# A nanobody interface on a sea cucumber myelin P2 protein

An asparagine in a loop just beyond a helix marks the site studied here on the putative myelin P2 protein of *Stichopus japonicus*. In the starting complex, hydrogen bonds from the CDR3 loop of a 121-residue nanobody converge on it. All structures and changes in binding described here are computed predictions, not laboratory measurements.

Target sequence: MAVNQYVGSWTHEKSEGLDEFLKAMGVGSIKRKMATTVNPSFRVELDGNKIVIHQKLLMKAKRTVFEFDVERTDQNPLDGKDVQVTETMDGEHWNTKCSNGVTMARSIVDGKLIVKQTFEGVTFQRTFVKAK

Starting nanobody: QVQLVESGGGLVQAGGSLRLSCAASGFTLSDAAAHWYRQAPGKEREWVAAILISEGFTHYADSVKGRFTISRDNAKNTVYLQMNSLKPEDTAVYYCNVNRILGGGSYYSYWGQGTQVTVSS

Here is the predicted structure of the unmutated complex.
Amino acid sequence: MAVNQYVGSWTHEKSEGLDEFLKAMGVGSIKRKMATTVNPSFRVELDGNKIVIHQKLLMKAKRTVFEFDVERTDQNPLDGKDVQVTETMDGEHWNTKCSNGVTMARSIVDGKLIVKQTFEGVTFQRTFVKAK
Amino acid sequence: QVQLVESGGGLVQAGGSLRLSCAASGFTLSDAAAHWYRQAPGKEREWVAAILISEGFTHYADSVKGRFTISRDNAKNTVYLQMNSLKPEDTAVYYCNVNRILGGGSYYSYWGQGTQVTVSS
């Protein structure tokens, strides 16, 4: 199964283009500078046909459970408002579509997890390495 | 080229104190964000504290506020974690992490090898 390559724990290695992405999202300069302190990590597990993601950012942990191709309600981390999210697996690529116009594309390249986030044509990228 | 080396860990009784050091080489910390993380046995790594070195802004996890202090000494290219009023729950391997800021919101994340802190009751 294509999702199996994403299973495991992932540690942030680098980010590229974050300032331009956050500017497009309407984030002010102080918060954009503070965003360079962020080292997201996450763990992906399978539970039958469900996917479990344990995310960590600085002070907060979040657990998300979903099925591919099943829309769910989640919260926008910037304002706390509801957003509808659908996860799809297109070949080896794990894509996310959000009702607020954010999209994500995940892929494995040379054993590293590449995550691209796009809003209004502006994309930033994070690279993660597998943790032990 | 870039290395982070933690030191100062050890065994301490509950209520005691330790000071951890993270010495950076291969770059200058002045335009970096530094963090301490910890990982207890059987648990996932968790964030403890951060300092944005250029501004001196600090942030702490709720579990350590008032007990731990992150600081830096730019002349020594070193970040510190002063840990006071230690509890058995603070037992973990402590990792130094530094985000080397490259401009335009681009940054690279570097990690040390960790130093063990054990707090006995």
């Amino acid at each position: 199964m294509a999702v199996n390559q994403y299973v495991g724990s992932w540690t942030h290695e680098k980010s590229e283009g974050l300032d331009e992405f956050l500017k497009a999202m309407g984030v002010g300069s102080i918060k954009r500078k503070m965003a360079t302190t962020v080292n997201p990590s996450f763990r992906v597990e399978l539970d039958g046909n469900k996917i479990v993601i344990h995310q960590k950012l600085l002070m907060k942990a979040k657990r998300t459970v979903f099925e591919f191709d099943v829309e769910r309600t989640d919260q926008n981390p910037l304002d706390g408002k509801d957003v509808q999210v659908t996860e799809t697996m297109d070949g080896e690529h794990w894509n996310t579509k959000c009702s607020n116009g954010v999209t994500m594309a995940r892929s494995i390249v040379d054993g590293k997890l590449i995550v691209k986030q796009t809003f209004e044509g502006v994309t930033f990228q994070r690279t993660f390495v597998k943790a032990k | 080229q870039v290395q982070l080396v933690e030191s100062g860990g050890g065994l301490v009784q509950a209520g005691g104190s330790l000071r951890l050091s993270c010495a950076a080489s291969g770059f200058t910390l002045s335009d970096a964000a530094a963090h301490w993380y910890r990982q207890a046995p059987g648990k996932e790594r968790e964030w403890v504290a951060a300092i944005l070195i250029s501004e001196g802004f600090t942030h702490y996890a709720d579990s350590v506020k008032g007990r731990f202090t992150i600081s830096r000494d730019n002349a020594k290219n070193t970040v510190y974690l002063q840990m006071n009023s230690l509890k058995p729950e603070d037992t973990a391997v402590y990792y130094c992490n530094v985000n080397r800021i490259l401009g335009g919101g681009s940054y690279y994340s570097y990690w040390g090898q960790g130093t063990q802190v054990t707090v006995s009751s």

Numbering is sequential along each chain and follows no antibody scheme. The asparagine is target N39. Nearby, CDR3 pairs with the target strand spanning H12 to E16, while CDR1 and CDR2 meet the helix bearing K33 and T37. Every swap is in the binder, and each mutant is built on and compared with the working design, the best so far.

## CDR3 along the target strand

For the binder carrying A33→H and Y107→Q, predicted association is strongly disfavored relative to the starting design. Binder Y107 originally lies against target H12, S15 and T36, pairs its backbone with S15, and hydrogen-bonds to R126 and the backbone of A35 and V38. Glutamine probably cannot fill that space, and histidine may crowd target T37, where the small A33 rests. The mutant has no reliable pose to distinguish these explanations.

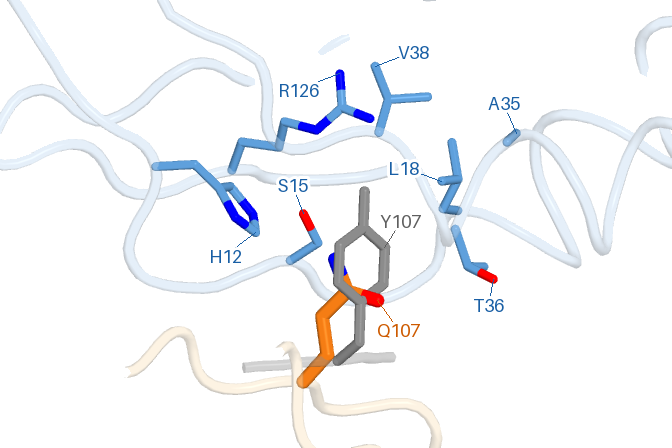
The Y107→Q swap, with the old side chain in gray, the new one in orange, and target residues including H12, S15, T36 and R126 in blue. These views use one predicted model apiece and draw its polar contacts as dashes; the text follows the consensus of the predictions, so the two can differ.

With Y108→P alone, predicted affinity is much lower, and no dependable complex emerges. The swap removes a ring that leans on target K14. Proline also constrains the backbone, plausibly disturbing the pairing of its binder neighbors 107 and 109 with the target strand.

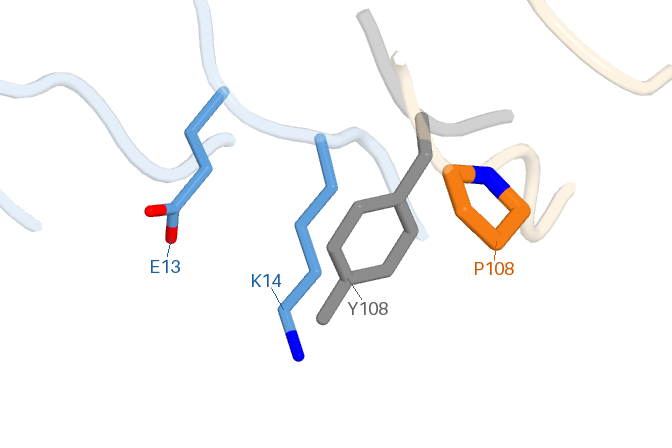
Y108→P beside target E13 and K14.

Set against the working design, the mutant with Y108→W and S109→F is expected to bind far more weakly. Binder S109 fits against target H12 and E13, pairs with the E13 backbone and hydrogen-bonds to N39. Phenylalanine may be too bulky there, although the mutant cannot be placed with confidence and tryptophan may share the blame.

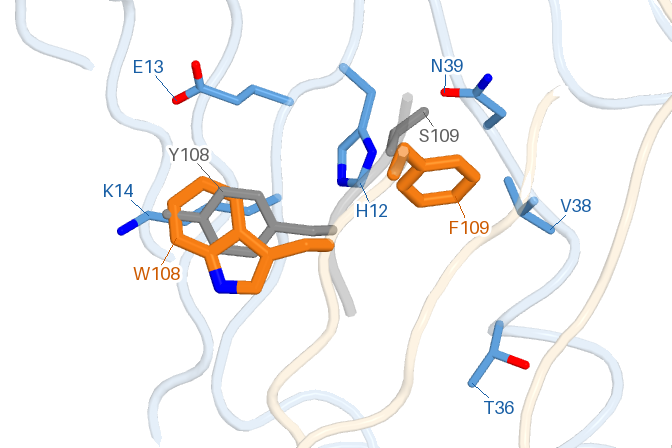
S109→F and Y108→W with target H12, E13, K14 and N39.

The model indicates that G105→Y with Y108→H strengthens the interface. Where binder G105 only grazes the surface, tyrosine lies against target D19, R32, K33 and T36, while binder H108 preserves the contact with target K14. A ring covering the aliphatic parts of these helical side chains is the likelier source of the gain, though neither swap is tested alone. Both enter the working design.

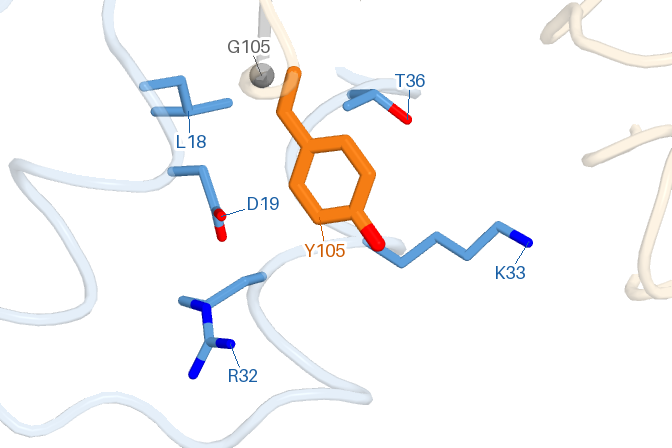
G105→Y among target L18, D19, R32, K33 and T36.

## Between the strand and the helices

Judged against this new working design, the mutant with L52→I and Y107→P has a far looser predicted hold and no settled pose. Proline lacks both the phenol ring and the amide hydrogen available for backbone pairing with target S15. Isoleucine may also fit less well where binder L52 meets target K33 and T37.

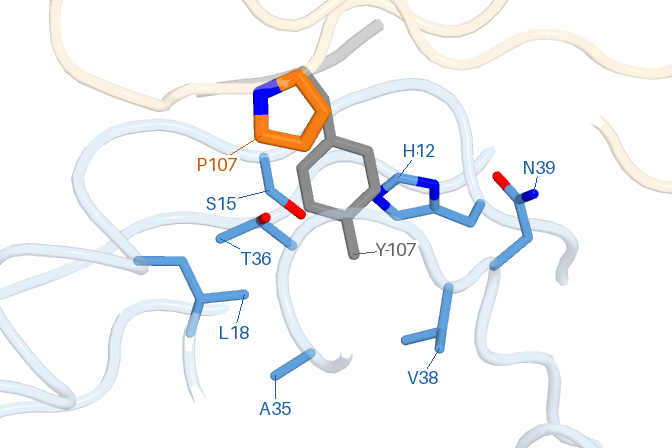
Y107→P with target H12, S15, L18 and T36.

In the prediction, H35→R with Y107→F appears to impair binding severely. The nanobody adopts a different pose: binder residue 35 leaves target T37 for a salt bridge with E120 and a hydrogen bond to the A24 backbone, and binder F107 finds no lasting partner. Loss of the tyrosine hydroxyl could undo the original arrangement, but so could the long, charged arginine.

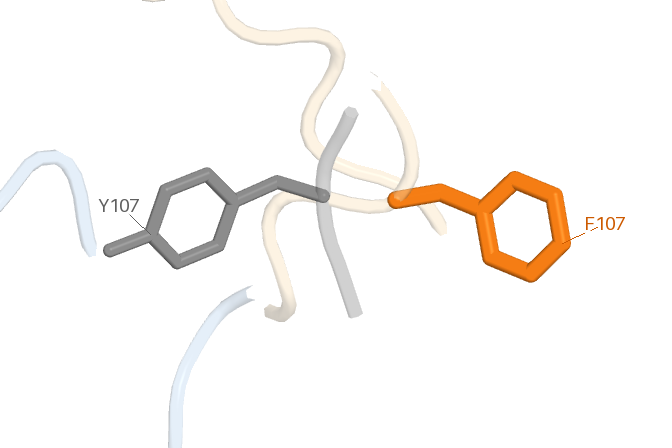
Y107→F with the old binder laid onto the new pose, where no target residue is near enough to draw.

Modelled association is disfavored for the binder carrying Y105→G and H108→R. Glycine gives up the ring's packing against target D19, R32, K33 and T36. Arginine forms a salt bridge with target E13 but approaches the like charges of K14 and K112. Binder G104 and Y107 also lose hydrogen bonds to the backbone of target D19 and A35, respectively, suggesting a less well seated loop.

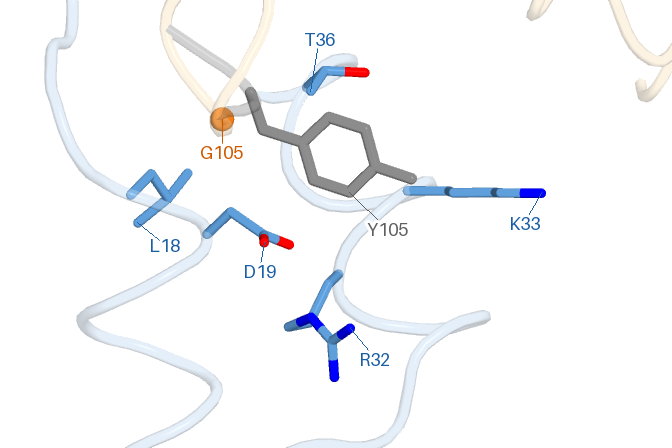
Y105→G facing target D19, R32, K33 and T36.

For Y105→H with S109→G, computed affinity is much lower than that of the working design. Histidine offers the target helices a smaller, more polar ring, and glycine removes the hydroxyl near target N39 while making the paired backbone more flexible. Either could matter, and the pose is too uncertain to decide.

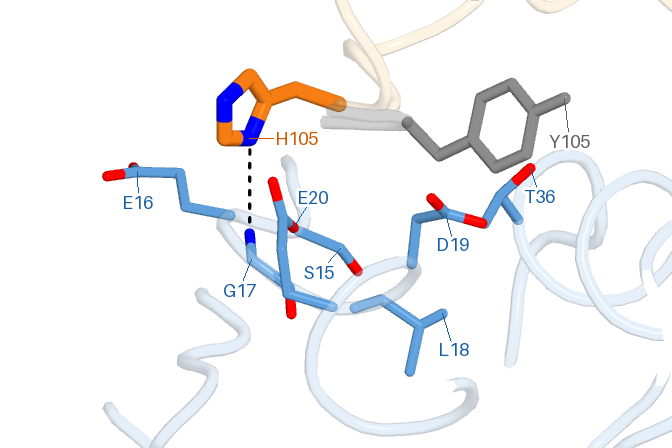
Y105→H with target S15 through E20 and T36.

The mutant with N99→D and Y107→D is predicted to bind far more weakly than the working design, without a credible pose. Binder N99 hydrogen-bonds to target N39 and the T36 backbone, and an aspartate side chain cannot act as a donor in its place. The second aspartate replaces the ring of Y107, so the pair probably forces negative charge into a region suited to neutral groups.

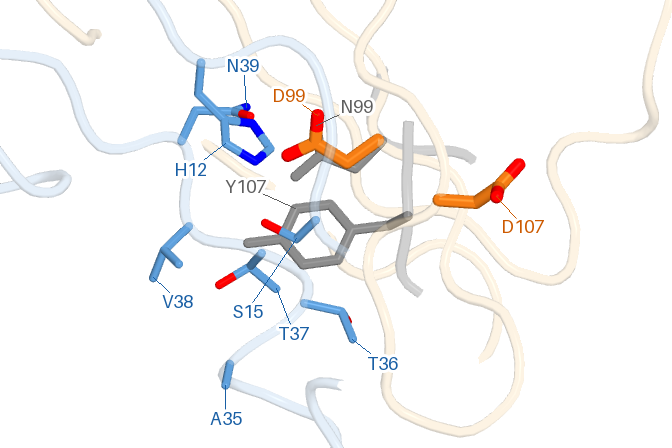
Y107→D and N99→D laid onto the earlier design's pose, near target H12, S15, T36 and N39.

According to the model, N97→S with S109→R greatly weakens the interface. Both original binder residues hydrogen-bond to target N39. Serine may fall short of it from position 97, and arginine may be too long for position 109, but no trustworthy complex is available to check either idea.

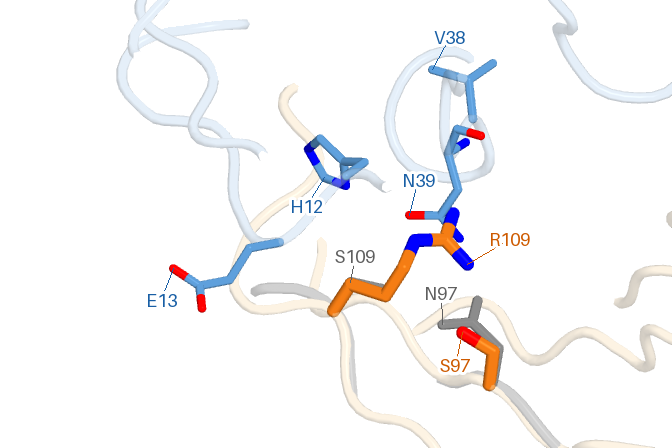
S109→R and N97→S laid onto the earlier design's pose, with target H12, E13, V38 and N39.

With H59→V and Y107→V, the modelled hold on the target is looser. Binder V107 retains the backbone pairing with target S15 and still touches S15 and T36, but loses the tyrosine's reach to H12, L18, A35, V38 and R126. Binder residue 59 gives up only a glancing contact with target M34. Elsewhere, binder E55 stops packing against target K33, and binder S106 loses its bond to target G17.

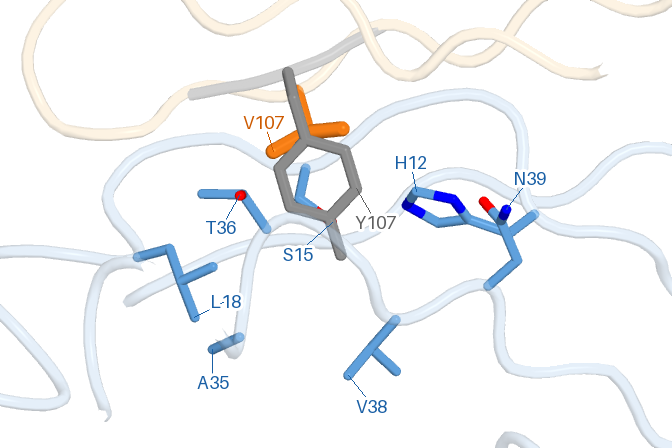
Y107→V with target H12, S15, L18 and T36.

S54→Y with Y107→N appears to impair predicted binding greatly. Binder N107 hydrogen-bonds to the backbone of target S15 and T36 without reproducing the ring's packing, and binder Y54 makes no persistent contact. Binder D31 gains a salt bridge to target K33, and binder N99 shifts its bond from target T36 to T37, while binder E55 and I101 lose packing. The new polar contacts seem a poor exchange for that close fit.

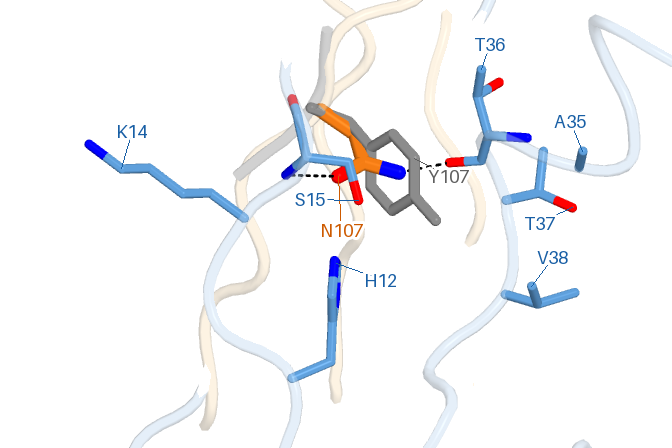
Y107→N near target H12, S15, T36 and T37.

For the binder carrying Y105→L and Y107→R, computed association is heavily disfavored and the placement is unresolved. Both rings that meet target T36 disappear together. Leucine offers no flat face to the helices, and arginine could be repelled by target R126, previously a hydrogen-bond partner.

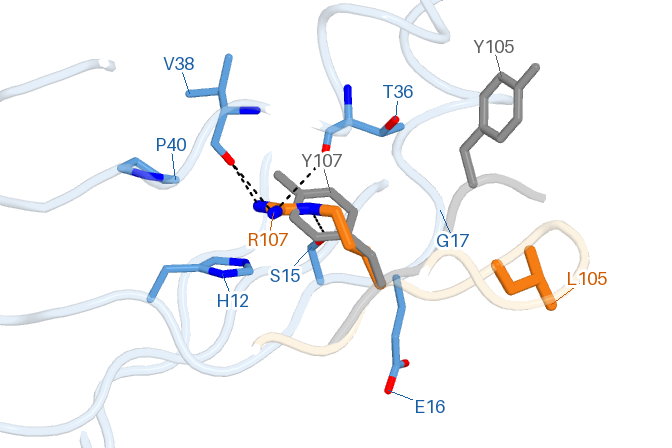
Y107→R and Y105→L with target H12, S15, G17 and T36.

## The two ends of the target strand

Predicted affinity is much lower with S54→G and S109→G, and no pose is well supported. Binder S54 only brushes target K33, whereas binder S109 engages target H12, E13 and N39. Both mutants with glycine at 109 fare badly, which suggests that a side chain is needed there, although each carries another swap.

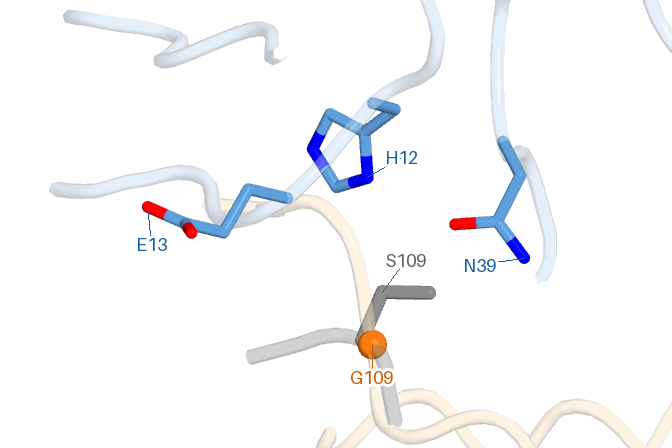
S109→G laid onto the earlier design's pose, beside target H12, E13 and N39.

Compared with the working design, the S109→T mutant is expected to bind more tightly. Threonine keeps the packing against target H12 and E13 and the backbone pairing with E13, and now hydrogen-bonds to H12 in place of N39. Its branched side chain may steady the extended backbone while retaining a hydroxyl. The gain belongs to this single swap and comes despite binder Y107 losing its bond to target A35. T109 is carried forward.

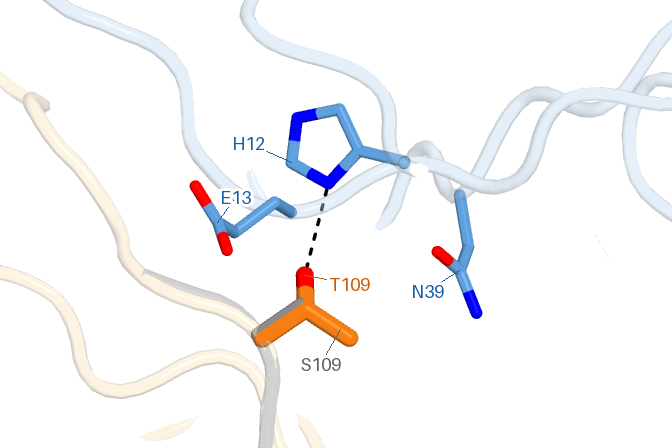
S109→T with target H12, E13 and N39.

The model finds that R100→A with G104→N weakens the interface. Binder N104 keeps glycine's backbone bond to target D19 and adds packing against E20, while binder H108 gains contact with target E13. Neither arginine nor alanine at binder position 100 engages the target consistently. The contacts therefore do not explain the decline, though R100 might help shape the loop.

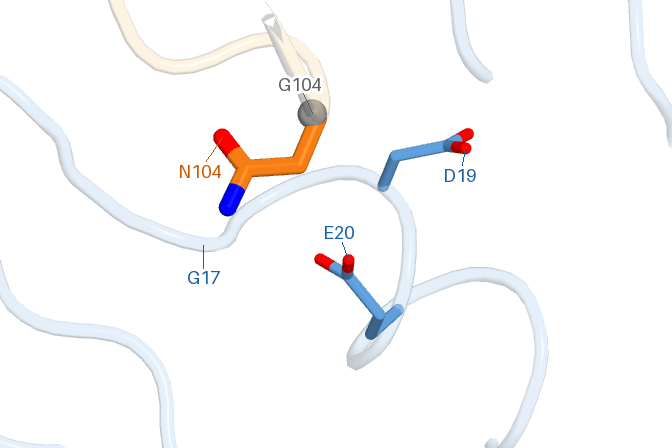
G104→N beside target G17, D19 and E20.

Judged against the working design, the T109→Y mutant has a far looser predicted hold, with no convincing pose. Binder T109 sits closely against target H12 and E13, and tyrosine carries its hydroxyl much farther out on a large ring. Crowding is the probable cause, consistent with the mutants bearing phenylalanine or arginine here.

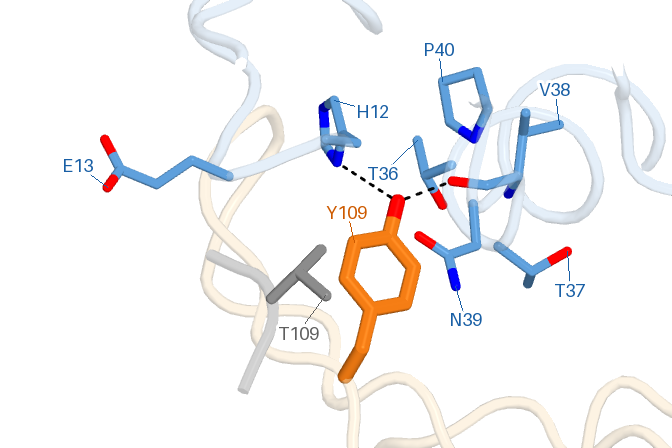
T109→Y with target H12, E13, V38 and N39.

D31→N with G104→N appears to improve modelled binding. Binder N104 now rests against target G17 and E20, pairs its backbone with L18 and D19, and hydrogen-bonds to the E20 backbone. Binder residue 31 has no stable target contact before or after, and binder T109 loses its packing against target H12. The new contacts at 104 plausibly help, but the same swap fares worse alongside R100→A, so its partner matters and it cannot take sole credit. Both swaps are kept.

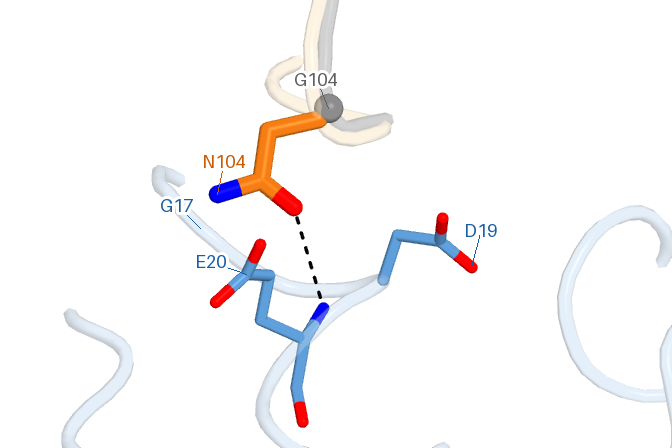
G104→N with target G17, D19 and E20.

## What the target asks of a binder

The best design overall combines D31→N, G104→N, G105→Y, Y108→H and S109→T. It is predicted to bind far better than the starting nanobody, with a confidently modelled interface.

Final nanobody: QVQLVESGGGLVQAGGSLRLSCAASGFTLSNAAAHWYRQAPGKEREWVAAILISEGFTHYADSVKGRFTISRDNAKNTVYLQMNSLKPEDTAVYYCNVNRILGNYSYHTYWGQGTQVTVSS

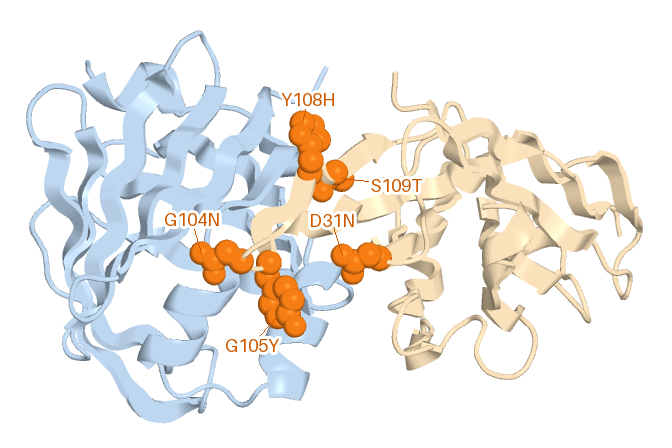
The whole final complex, with the target in pale blue, the binder in pale orange, and side chains that differ from the start as orange spheres.

The predictions favor a CDR3 whose backbone pairs with target E13, S15, L18 and D19, and whose side chains fill the space between strand and helices. Binder position 107 is best served by tyrosine, which combines a broad ring with a distant hydroxyl. Every replacement fares worse, though always in company with another swap. Position 109 favors a small hydroxyl-bearing residue, threonine over serine. Tyrosine at 105, covering target D19, R32, K33 and T36, is favored together with histidine at 108. Asparagine at 104 is favored in combination with binder N31 and an intact R100.

Around this core, the best design retains the neutral amides N97 and N99 facing target N39, and A33 and H35 against target T37. Binder E55 and E44 form salt bridges with target K33 and K56, respectively, and binder W47 covers target L58 and M59, although no mutant tests those binder positions.

The predictions argue against proline in the strand-pairing segment, bulky residues or glycine at binder position 109, and loss of either tyrosine at 105 or 107. More tentatively, since the evidence comes from paired swaps, they also disfavor new charges within the core of the interface.